# Reshaping a Minibinder Against the Ribosomal Protein uL23

The target is uL23, a protein of the large ribosomal subunit, from the PVC group of bacteria. The binder is a 63-residue minibinder.

Target sequence: MKNSADIIKKVLLSEKGMILSEEQNKYMFSVAMDANKVEIKRAVEELFNVRVMAVNTMRRKGKKKRLRTARYGMTAASKRAVVTLHADDSINLI

Starting binder sequence: DEEREIVAFFLEFARRNGGRVPVGRLIREYKLTEKGRSEESMSYASEVLIRNFDEMRAILRAQ

In silico complex, binder last:
């Protein structure tokens, strides 16, 4: 059984995204490639003790990355999820 | 070690804030430090925040 932290990898916040998340109650996460919407919803609800209203997932292609040997490589593909919370909920440490 | 330093930063900020601490606020405050100048450091800090979220909440609630 996957742990919630194994499903939700990191929070993706730009400065503008932080402001919009507070106003629109949407949060973007980098998630496990094999996670589905049901797993992501459960993981966010358990990890942050919030009510999730919607989950939208998207796959992100890797980008070119210069290797230490000056040769090109591709970063790994990643999966992202935009999670919409109940209007009365937000993600706070305390 | 770097992970523990980042956790200590988040805990210290949360203790000083005196109220709710949104996760976006933690990331923004870390970005303002000298270590937050690179995208790689910010990406790592975001991972550390998630990996240690439950532990940090438990620590803060115990005070």
């Amino acid at each position: 059984m996957k742990n919630s932290a194994d499903i939700i990898k990191k929070v993706l916040l730009s400065e503008k995204g932080m402001i919009l998340s507070e106003e629109q109650n949407k949060y973007m996460f980098s998630v496990a490639m094999d996670a589905n919407k049901v797993e992501i919803k459960r993981a966010v609800e358990e990890l942050f003790n919030v009510r999730v209203m919607a989950v939208n997932t998207m796959r992100r292609k890797g980008k070119k990355k210069r290797l230490r040997t000056a040769r090109y490589g591709m970063t790994a593909a990643s999966k992202r999820a935009v999670v919409t919370l109940h209007a009365d909920d937000s993600i706070n440490l305390i | 070690d770097e992970e523990r330093e980042i956790v200590a930063f988040f805990l210290e900020f949360a203790r000083r804030n005196g109220g709710r601490v949104p996760v976006g606020r933690l990331i923004r405050e870390y970005k303002l430090t000298e270590k937050g100048r690179s995208e790689e450091s910010m990406s790592y800090a975001s991972e550390v925040l998630i990996r240690n979220f439950d532990e940090m909440r438990a620590i803060l609630r115990a005070q």

The structures and the binding effects described here are plausible, but all of them are computed, not measured.

## The site

The target offers a mostly nonpolar surface with some positive charge. One strand supplies Lys9, Lys10, Val11 and Leu12, and a second supplies Tyr27. Leu47 and Phe48 come from a helix, and the loop from Ser90 to Ile94 forms another edge.

The starting binder met this surface with helix 2, helix 3 and the loop before helix 2. Backbone hydrogen bonds from its Val21 and Val23 reached the backbones of target Leu93 and Ile91. On helix 3, Ile50 sat against Ile8, Lys9, Lys10, Val11 and Phe48. Further along, the Arg57 side chain hydrogen-bonded to the backbones of Phe48, Asn92 and Leu93.

Each trial made one or more swaps in the incumbent, meaning the best design so far. A design with better predicted binding became the new incumbent.

## Trial 1: I50W and M56W

Both swaps put tryptophan on helix 3. Predicted binding was greatly reduced, so the starting design remained the incumbent. Ile50 had touched five target residues, and Met56 had rested on target Leu93. With both tryptophans in place, the model gave no reliable placement of the binder, so no new contacts can be read. Tryptophan is much larger than either original residue, and crowding is a possible cause, but the two swaps cannot be separated.

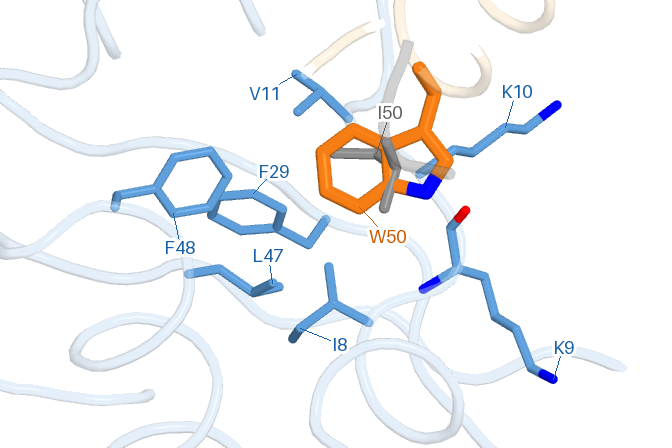
Close-up of I50W, with the old side chain in gray, the new one in orange and target residues Ile8, Lys9, Lys10, Val11, Phe29, Leu47 and Phe48 in blue. Only one of the repeated predictions is pictured each time, with dashes for its possible hydrogen bonds; a bond that most other predictions lack is treated as absent in the text.

## Trial 2: V23L, G24L and F53Y

This trial joined two swaps on helix 2 to one on helix 3. Predicted binding was essentially unchanged, and the incumbent stayed. Leu23 kept the backbone hydrogen bond with target Ile91 and added contacts with Val11 and Phe48. Leu24 reached Tyr27, where Gly24 had only grazed Leu13 and Met18. Tyr53 gained a side-chain hydrogen bond to the backbone of Asn92. Meanwhile, the binder's Arg57 lost its hydrogen bonds to the backbones of Phe48 and Asn92, along with its packing against Phe48. These gains and losses may have roughly cancelled.

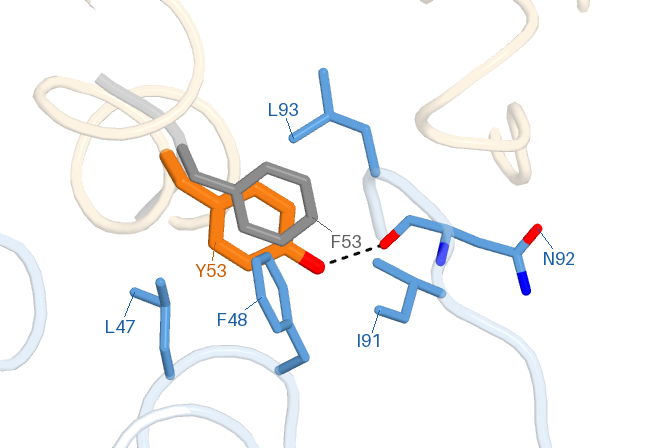
Close-up of F53Y with target residues Leu47, Phe48, Ile91, Asn92 and Leu93.

## Trial 3: I27Y and L49V

Here a helix 2 residue grew and a helix 3 residue shrank. The predicted effect was negative, and the incumbent was kept. Tyr27 of the binder settled against target Leu13, whereas Ile27 had only grazed Val11. Val49 lost the slight contact that Leu49 had made with Val11. Elsewhere, Arg20 came away from Asn92, Ser46 no longer packed against Val11, and Arg57 no longer packed against Phe48. The larger tyrosine may have shifted the binder enough to cost these contacts.

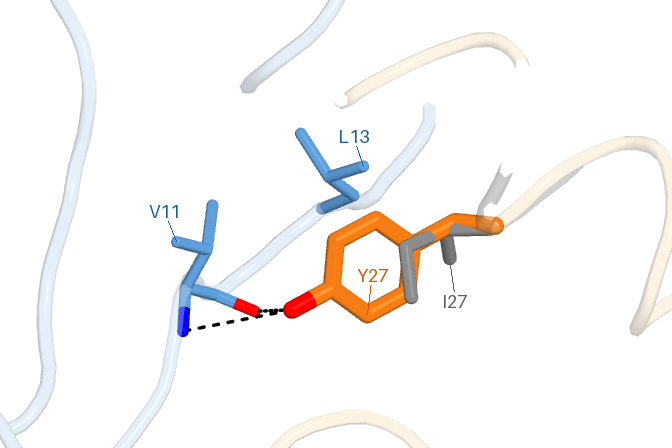
Close-up of I27Y with target residues Val11 and Leu13.

## Trial 4: I50L and M56R

Positions 50 and 56 changed again, this time to leucine and arginine. The result was a large reduction in predicted binding, and the incumbent held. Again the model could not place the binder reliably, so the fate of the old contacts is unknown. Arginine brings a positive charge to a position that had met nonpolar Leu93, which may have hurt, though I50L could share the blame.

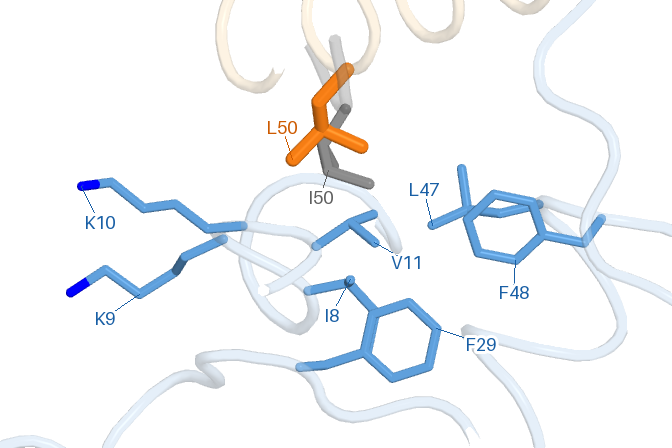
Close-up of I50L with target residues Ile8, Lys9, Lys10, Val11, Phe29, Leu47 and Phe48.

## Trial 5: G24L, L32K and M42R

One swap at the interface came with two away from it. Predicted binding improved, and this design, with all three swaps, became the incumbent. Leu24 packed against target Met18 and Tyr27, a nonpolar contact that glycine, with no side chain, could not make. Neither Lys32 nor Arg42 touched the target, and nor had the residues they replaced. Arg57 lost its packing against Phe48. Leu24 may have helped, but G24L had also been present in the unchanged Trial 2, so the gain cannot be assigned to it.

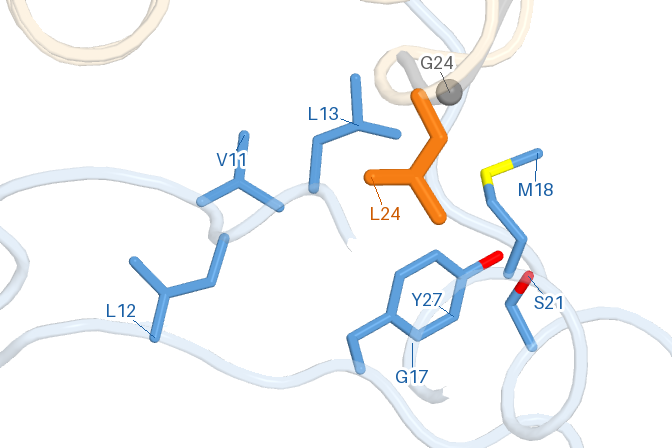
Close-up of G24L with target residues Val11, Leu12, Leu13, Gly17, Met18, Ser21 and Tyr27.

## Trial 6: V21F and E47D

The loop valine became phenylalanine, and a helix 3 glutamate became the shorter aspartate. Predicted binding was greatly reduced, and the incumbent stayed. Val21 had paired with the backbone of target Leu93 and packed against Ile94, while Glu47 had lain against Lys10. The new design had no dependable modelled pose. Phenylalanine may have been too bulky for the loop's position, but the contacts cannot show which swap mattered.

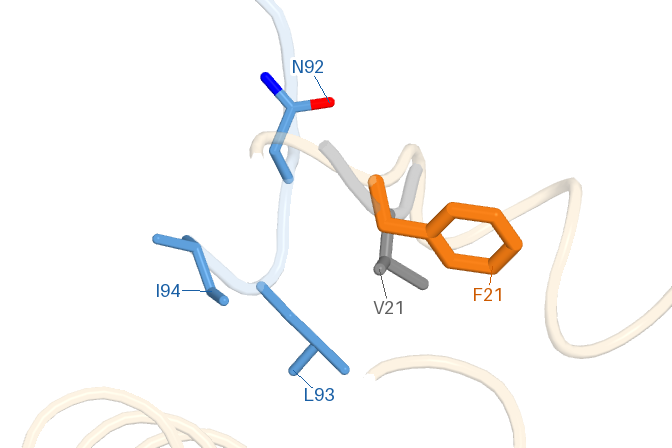
Close-up of V21F with target residues Asn92, Leu93 and Ile94.

## Trial 7: E12D and D54L

E12D kept a negative charge on helix 1, and D54L removed one from helix 3. The predicted effect was positive, and both swaps were carried forward in a new incumbent. Position 12 touched nothing on the target before or after. Asp54 had only brushed target Leu47, while Leu54 packed firmly against it. Matching a nonpolar side chain to a nonpolar partner is a likely contributor, though the pair was tested together.

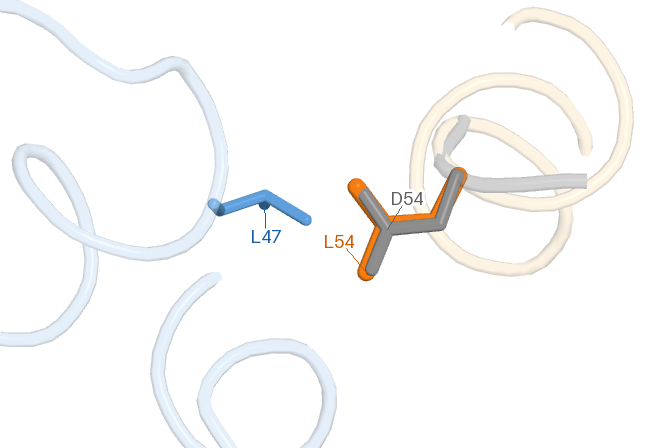
Close-up of D54L with target residue Leu47.

## Trial 8: V23L, I50F and L54F

Three nonpolar residues were exchanged for larger or differently shaped ones. Predicted binding fell by a large margin, leaving the incumbent in place. Leu23 held the same contacts with Ile91 as valine had. Phe50 added Val11 and Leu47 to its partners, and Phe54 added Phe48. New salt bridges joined binder Lys31 to target Glu15 and binder Glu47 to target Lys10. Against that, Ser46 lost its hydrogen bond to the backbone of Val11, Phe53 lost Leu47, and Leu24 exchanged Tyr27 for Ser21. The bulkier rings may have displaced their neighbors, so more contact did not mean better predicted binding.

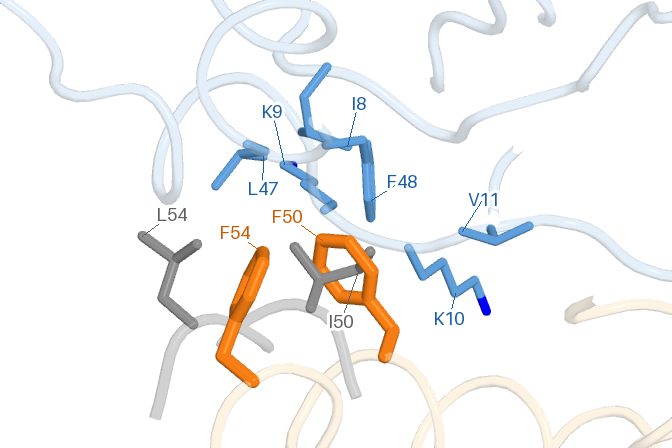
Close-up of I50F and L54F with target residues Ile8, Lys9, Lys10, Val11, Leu47 and Phe48.

## Trial 9: K31A and K32R

Both swaps fell near the end of helix 2. Predicted binding was unchanged to any meaningful degree, and the incumbent was kept. Neither lysine had touched the target, and neither replacement did. With no contact to gain or lose, a flat result is unsurprising.

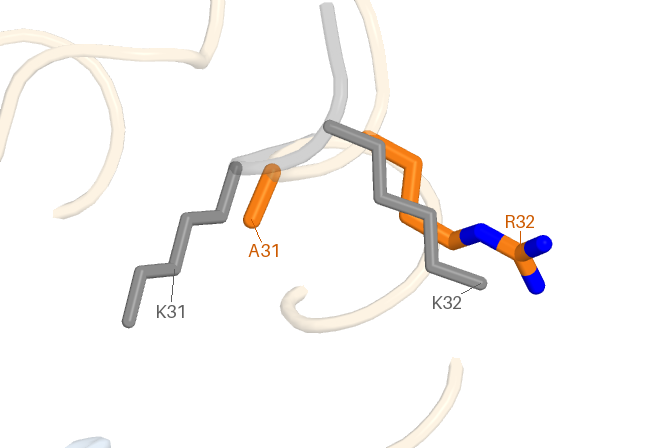
Close-up of K31A and K32R, with no target residue close enough to be drawn.

## Trial 10: I27M and M56Q

One swap was on helix 2 and the other on helix 3. Predicted binding was greatly reduced, and the incumbent survived. Ile27 had packed against target Leu13, and Met56 against Leu93. No trustworthy pose was available for the new pair. Glutamine is polar and may suit Leu93 less well than methionine, but I27M was not tested apart from it.

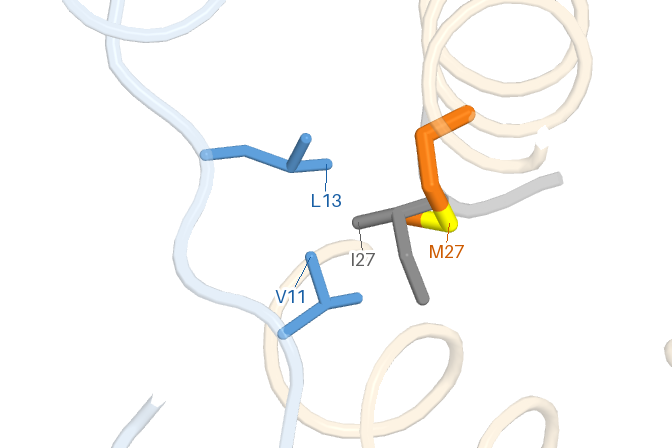
Close-up of I27M with target residues Val11 and Leu13.

## Trial 11: R20K and V21N

Two neighboring loop residues changed. Predicted binding was reduced, so the incumbent remained. Lys20 still packed against target Asn92, as arginine had. Asn21 kept the backbone hydrogen bond with Leu93 but lost the contact with Ile94, and Phe53 lost Leu47. Polar asparagine is probably a poorer partner than valine for the nonpolar Ile94.

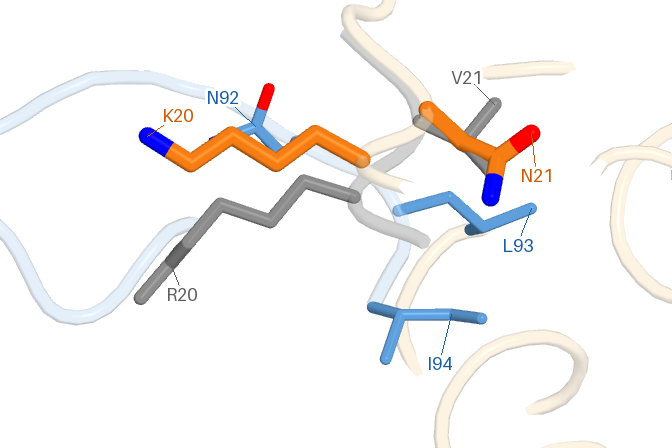
Close-up of V21N and R20K with target residues Asn92, Leu93 and Ile94.

## Trial 12: L26A and L54Q

A helix 2 leucine was cut back to alanine, and Leu54 became polar. The predicted effect was negative, and the incumbent stayed. Ala26 lost the contact with target Leu93, probably because its side chain is so small. Gln54 still packed against Leu47 and gained side-chain hydrogen bonds to the backbones of target Glu46 and Leu47. Val21 picked up Leu93, and Phe53 traded Leu47 for Ile91. These gains did not rescue the pair.

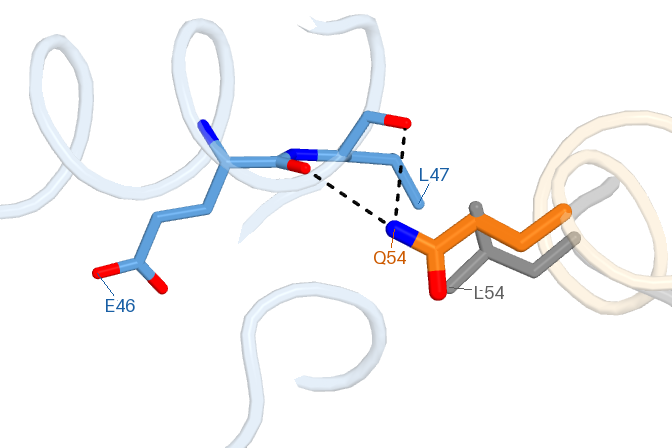
Close-up of L54Q with target residues Glu46 and Leu47.

## Trial 13: S46H and R61N

Both swaps were on helix 3. Predicted binding dropped sharply, and the incumbent was retained. His46 kept the side-chain hydrogen bond to the backbone of target Val11 and added packing against Lys10 and Val11. Asn61, like Arg61, made only a marginal contact. Around them, Leu24 lost Tyr27, Glu47 lost Lys10, and Ile50 lost Lys9 while gaining Leu47. Val23 gained Val11, and Phe53 gained Ile91. Histidine is larger than serine and may have pushed the surroundings out of register.

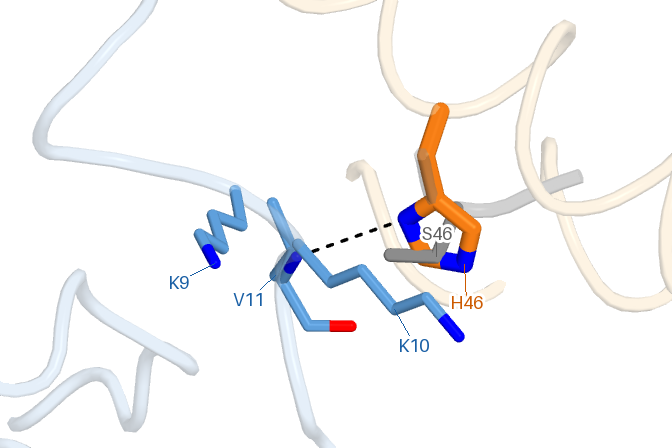
Close-up of S46H with target residues Lys9, Lys10 and Val11.

## Trial 14: L26T, R28E and I50L

Two helix 2 swaps were joined to one at position 50. Predicted binding was greatly reduced, and the incumbent stayed. Thr26 still met target Leu93, and Leu50 kept all of isoleucine's partners while adding Val11, so those contacts do not explain the loss. Arg28 had lightly touched Leu13 and Met18, whereas Glu28 sat close to target Glu22. Repulsion between the two negative charges is a plausible cause.

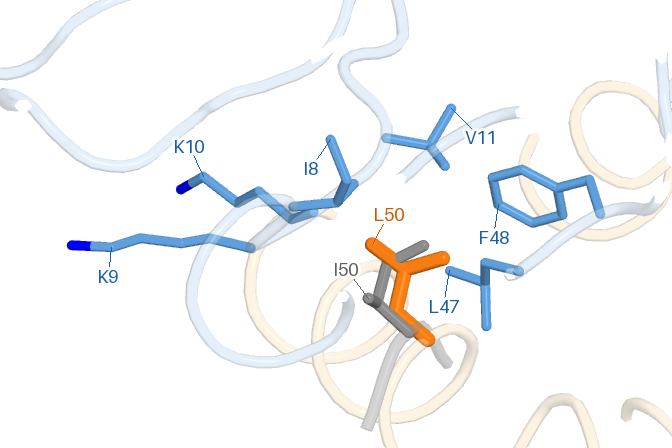
Close-up of I50L with target residues Ile8, Lys9, Lys10, Val11, Leu47 and Phe48.

## Trial 15: V23A and R57Q

Valine was trimmed to alanine, and a charged arginine became neutral glutamine. The outcome was a large reduction in predicted binding, with no change of incumbent. Ala23 preserved both the backbone hydrogen bond and the packing with target Ile91. Gln57 kept its side-chain hydrogen bond to the backbone of Asn92 but lost the one to Leu93. Leu24 also lost Tyr27, and Glu47 lost Lys10. Glutamine is shorter than arginine and may not have spanned both backbone partners.

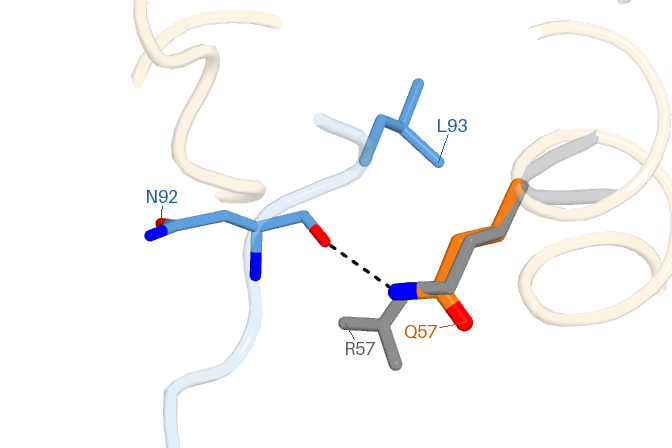
Close-up of R57Q, with the old binder laid onto the new pose, and target residues Asn92 and Leu93.

## Trial 16: K31G and S41A

Two residues away from the target were made smaller. Predicted binding improved, and both swaps entered a new incumbent. Neither position touched the target before or after, so the contacts offer no explanation for the gain.

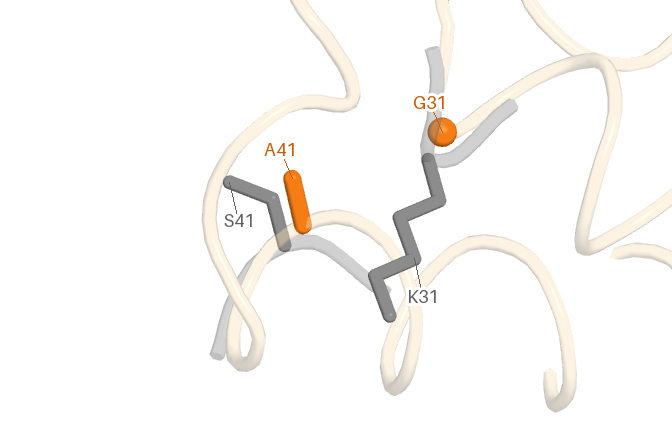
Close-up of S41A and K31G, with no target residue close enough to be drawn.

## Trial 17: G19I and I50V

A loop glycine gained a large side chain, and Ile50 lost a little bulk. Predicted binding was reduced, and the incumbent stayed. Ile19 touched target Ile94 no more than glycine had. Val50 kept Ile8, Lys9 and Lys10 but let go of Phe48, probably because valine is slightly smaller than isoleucine.

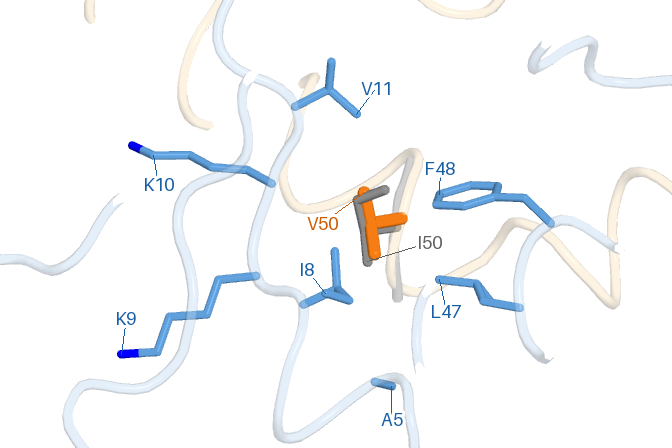
Close-up of I50V with target residues Ala5, Ile8, Lys9, Lys10, Val11, Leu47 and Phe48.

## Trial 18: D1S and E47W

Each swap removed a negative charge, one at the start of the chain and one on helix 3. The predicted effect was positive, and the design with both swaps became the incumbent. Position 1 never touched the target. Trp47 kept glutamate's place against target Lys10. Its broad aromatic surface may suit the lysine side chain, though D1S was not tested separately.

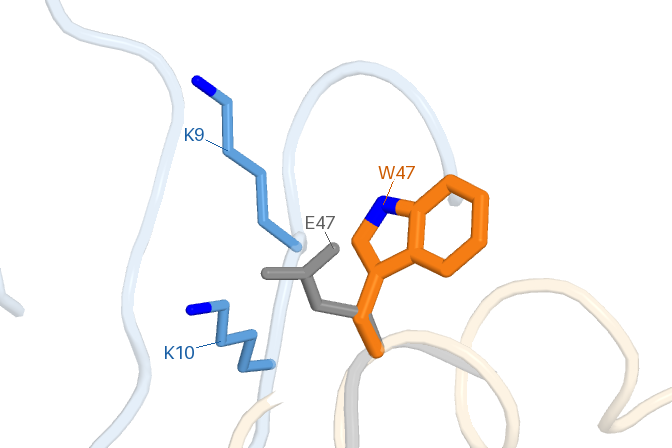
Close-up of E47W with target residues Lys9 and Lys10.

## Trial 19: W47Y and L49T

The new tryptophan became tyrosine, and nearby Leu49 became threonine. Predicted binding was greatly reduced, so the incumbent stood. Tyr47 only skimmed target Lys9 and Lys10, and Thr49 lost the faint contact with Val11, although Ile50 gained Val11. Tyrosine is smaller than tryptophan and may cover Lys10 less well, but L49T could also have contributed.

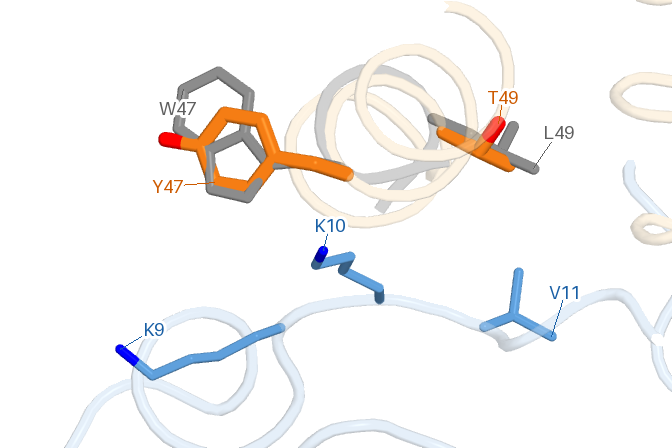
Close-up of W47Y and L49T with target residues Lys9, Lys10 and Val11.

## The final design

The design from Trial 18 finished as the best, with predicted binding greatly improved over the start. It carries G24L, L32K, M42R, E12D, D54L, K31G, S41A, D1S and E47W.

Final binder sequence: SEEREIVAFFLDFARRNGGRVPVLRLIREYGKTEKGRSEEARSYASWVLIRNFLEMRAILRAQ

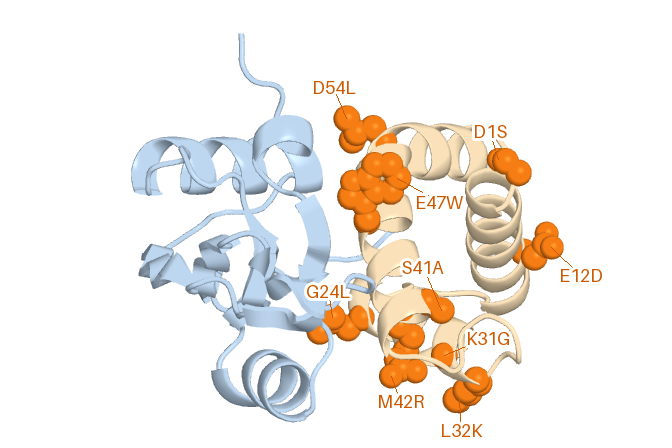
The whole final complex, with the target in pale blue, the binder in pale orange and the side chains that differ from the start as orange spheres.

## What this target wants from a binder

The predictions favor a nonpolar core on helix 3. Isoleucine at position 50 covers Ile8, Lys9, Lys10 and Phe48, and no trial that replaced it, with Trp, Leu, Phe or Val, did better. Other swaps were always present, and Leu and Phe kept or added contacts, so the preference for isoleucine is consistent but not fully explained. Leucine at 54 suits Leu47, and neither Phe nor Gln there helped in combination. Methionine at 56 faces Leu93, and Trp, Arg and Gln all appeared in designs with large losses.

Helix 2 wants nonpolar side chains too. Leucine at 24 fills space beside Val11, Leu13, Met18 and Tyr27, and leucine at 26 meets Leu93. Position 23 keeps its backbone hydrogen bond with Ile91 whether it is Val, Leu or Ala, so the side chain's own role there is unsettled. In the loop, valine at 21 pairs with the target backbone and covers Ile94, and neither Phe nor Asn improved on it.

Polar groups appear most useful where they reach the target's backbone: Ser46 to Val11, and Arg57 to Asn92 and Leu93. Beside Lys10, tryptophan at 47 looks the most promising, with tyrosine a doubtful substitute.

The predictions advise against negative charge near Glu22, as with R28E, and against added bulk that disturbs neighboring contacts. They also warn against judging a swap by its contact count alone. Some designs gained contacts and fared worse, while changes away from the target accompanied gains that the interface cannot explain.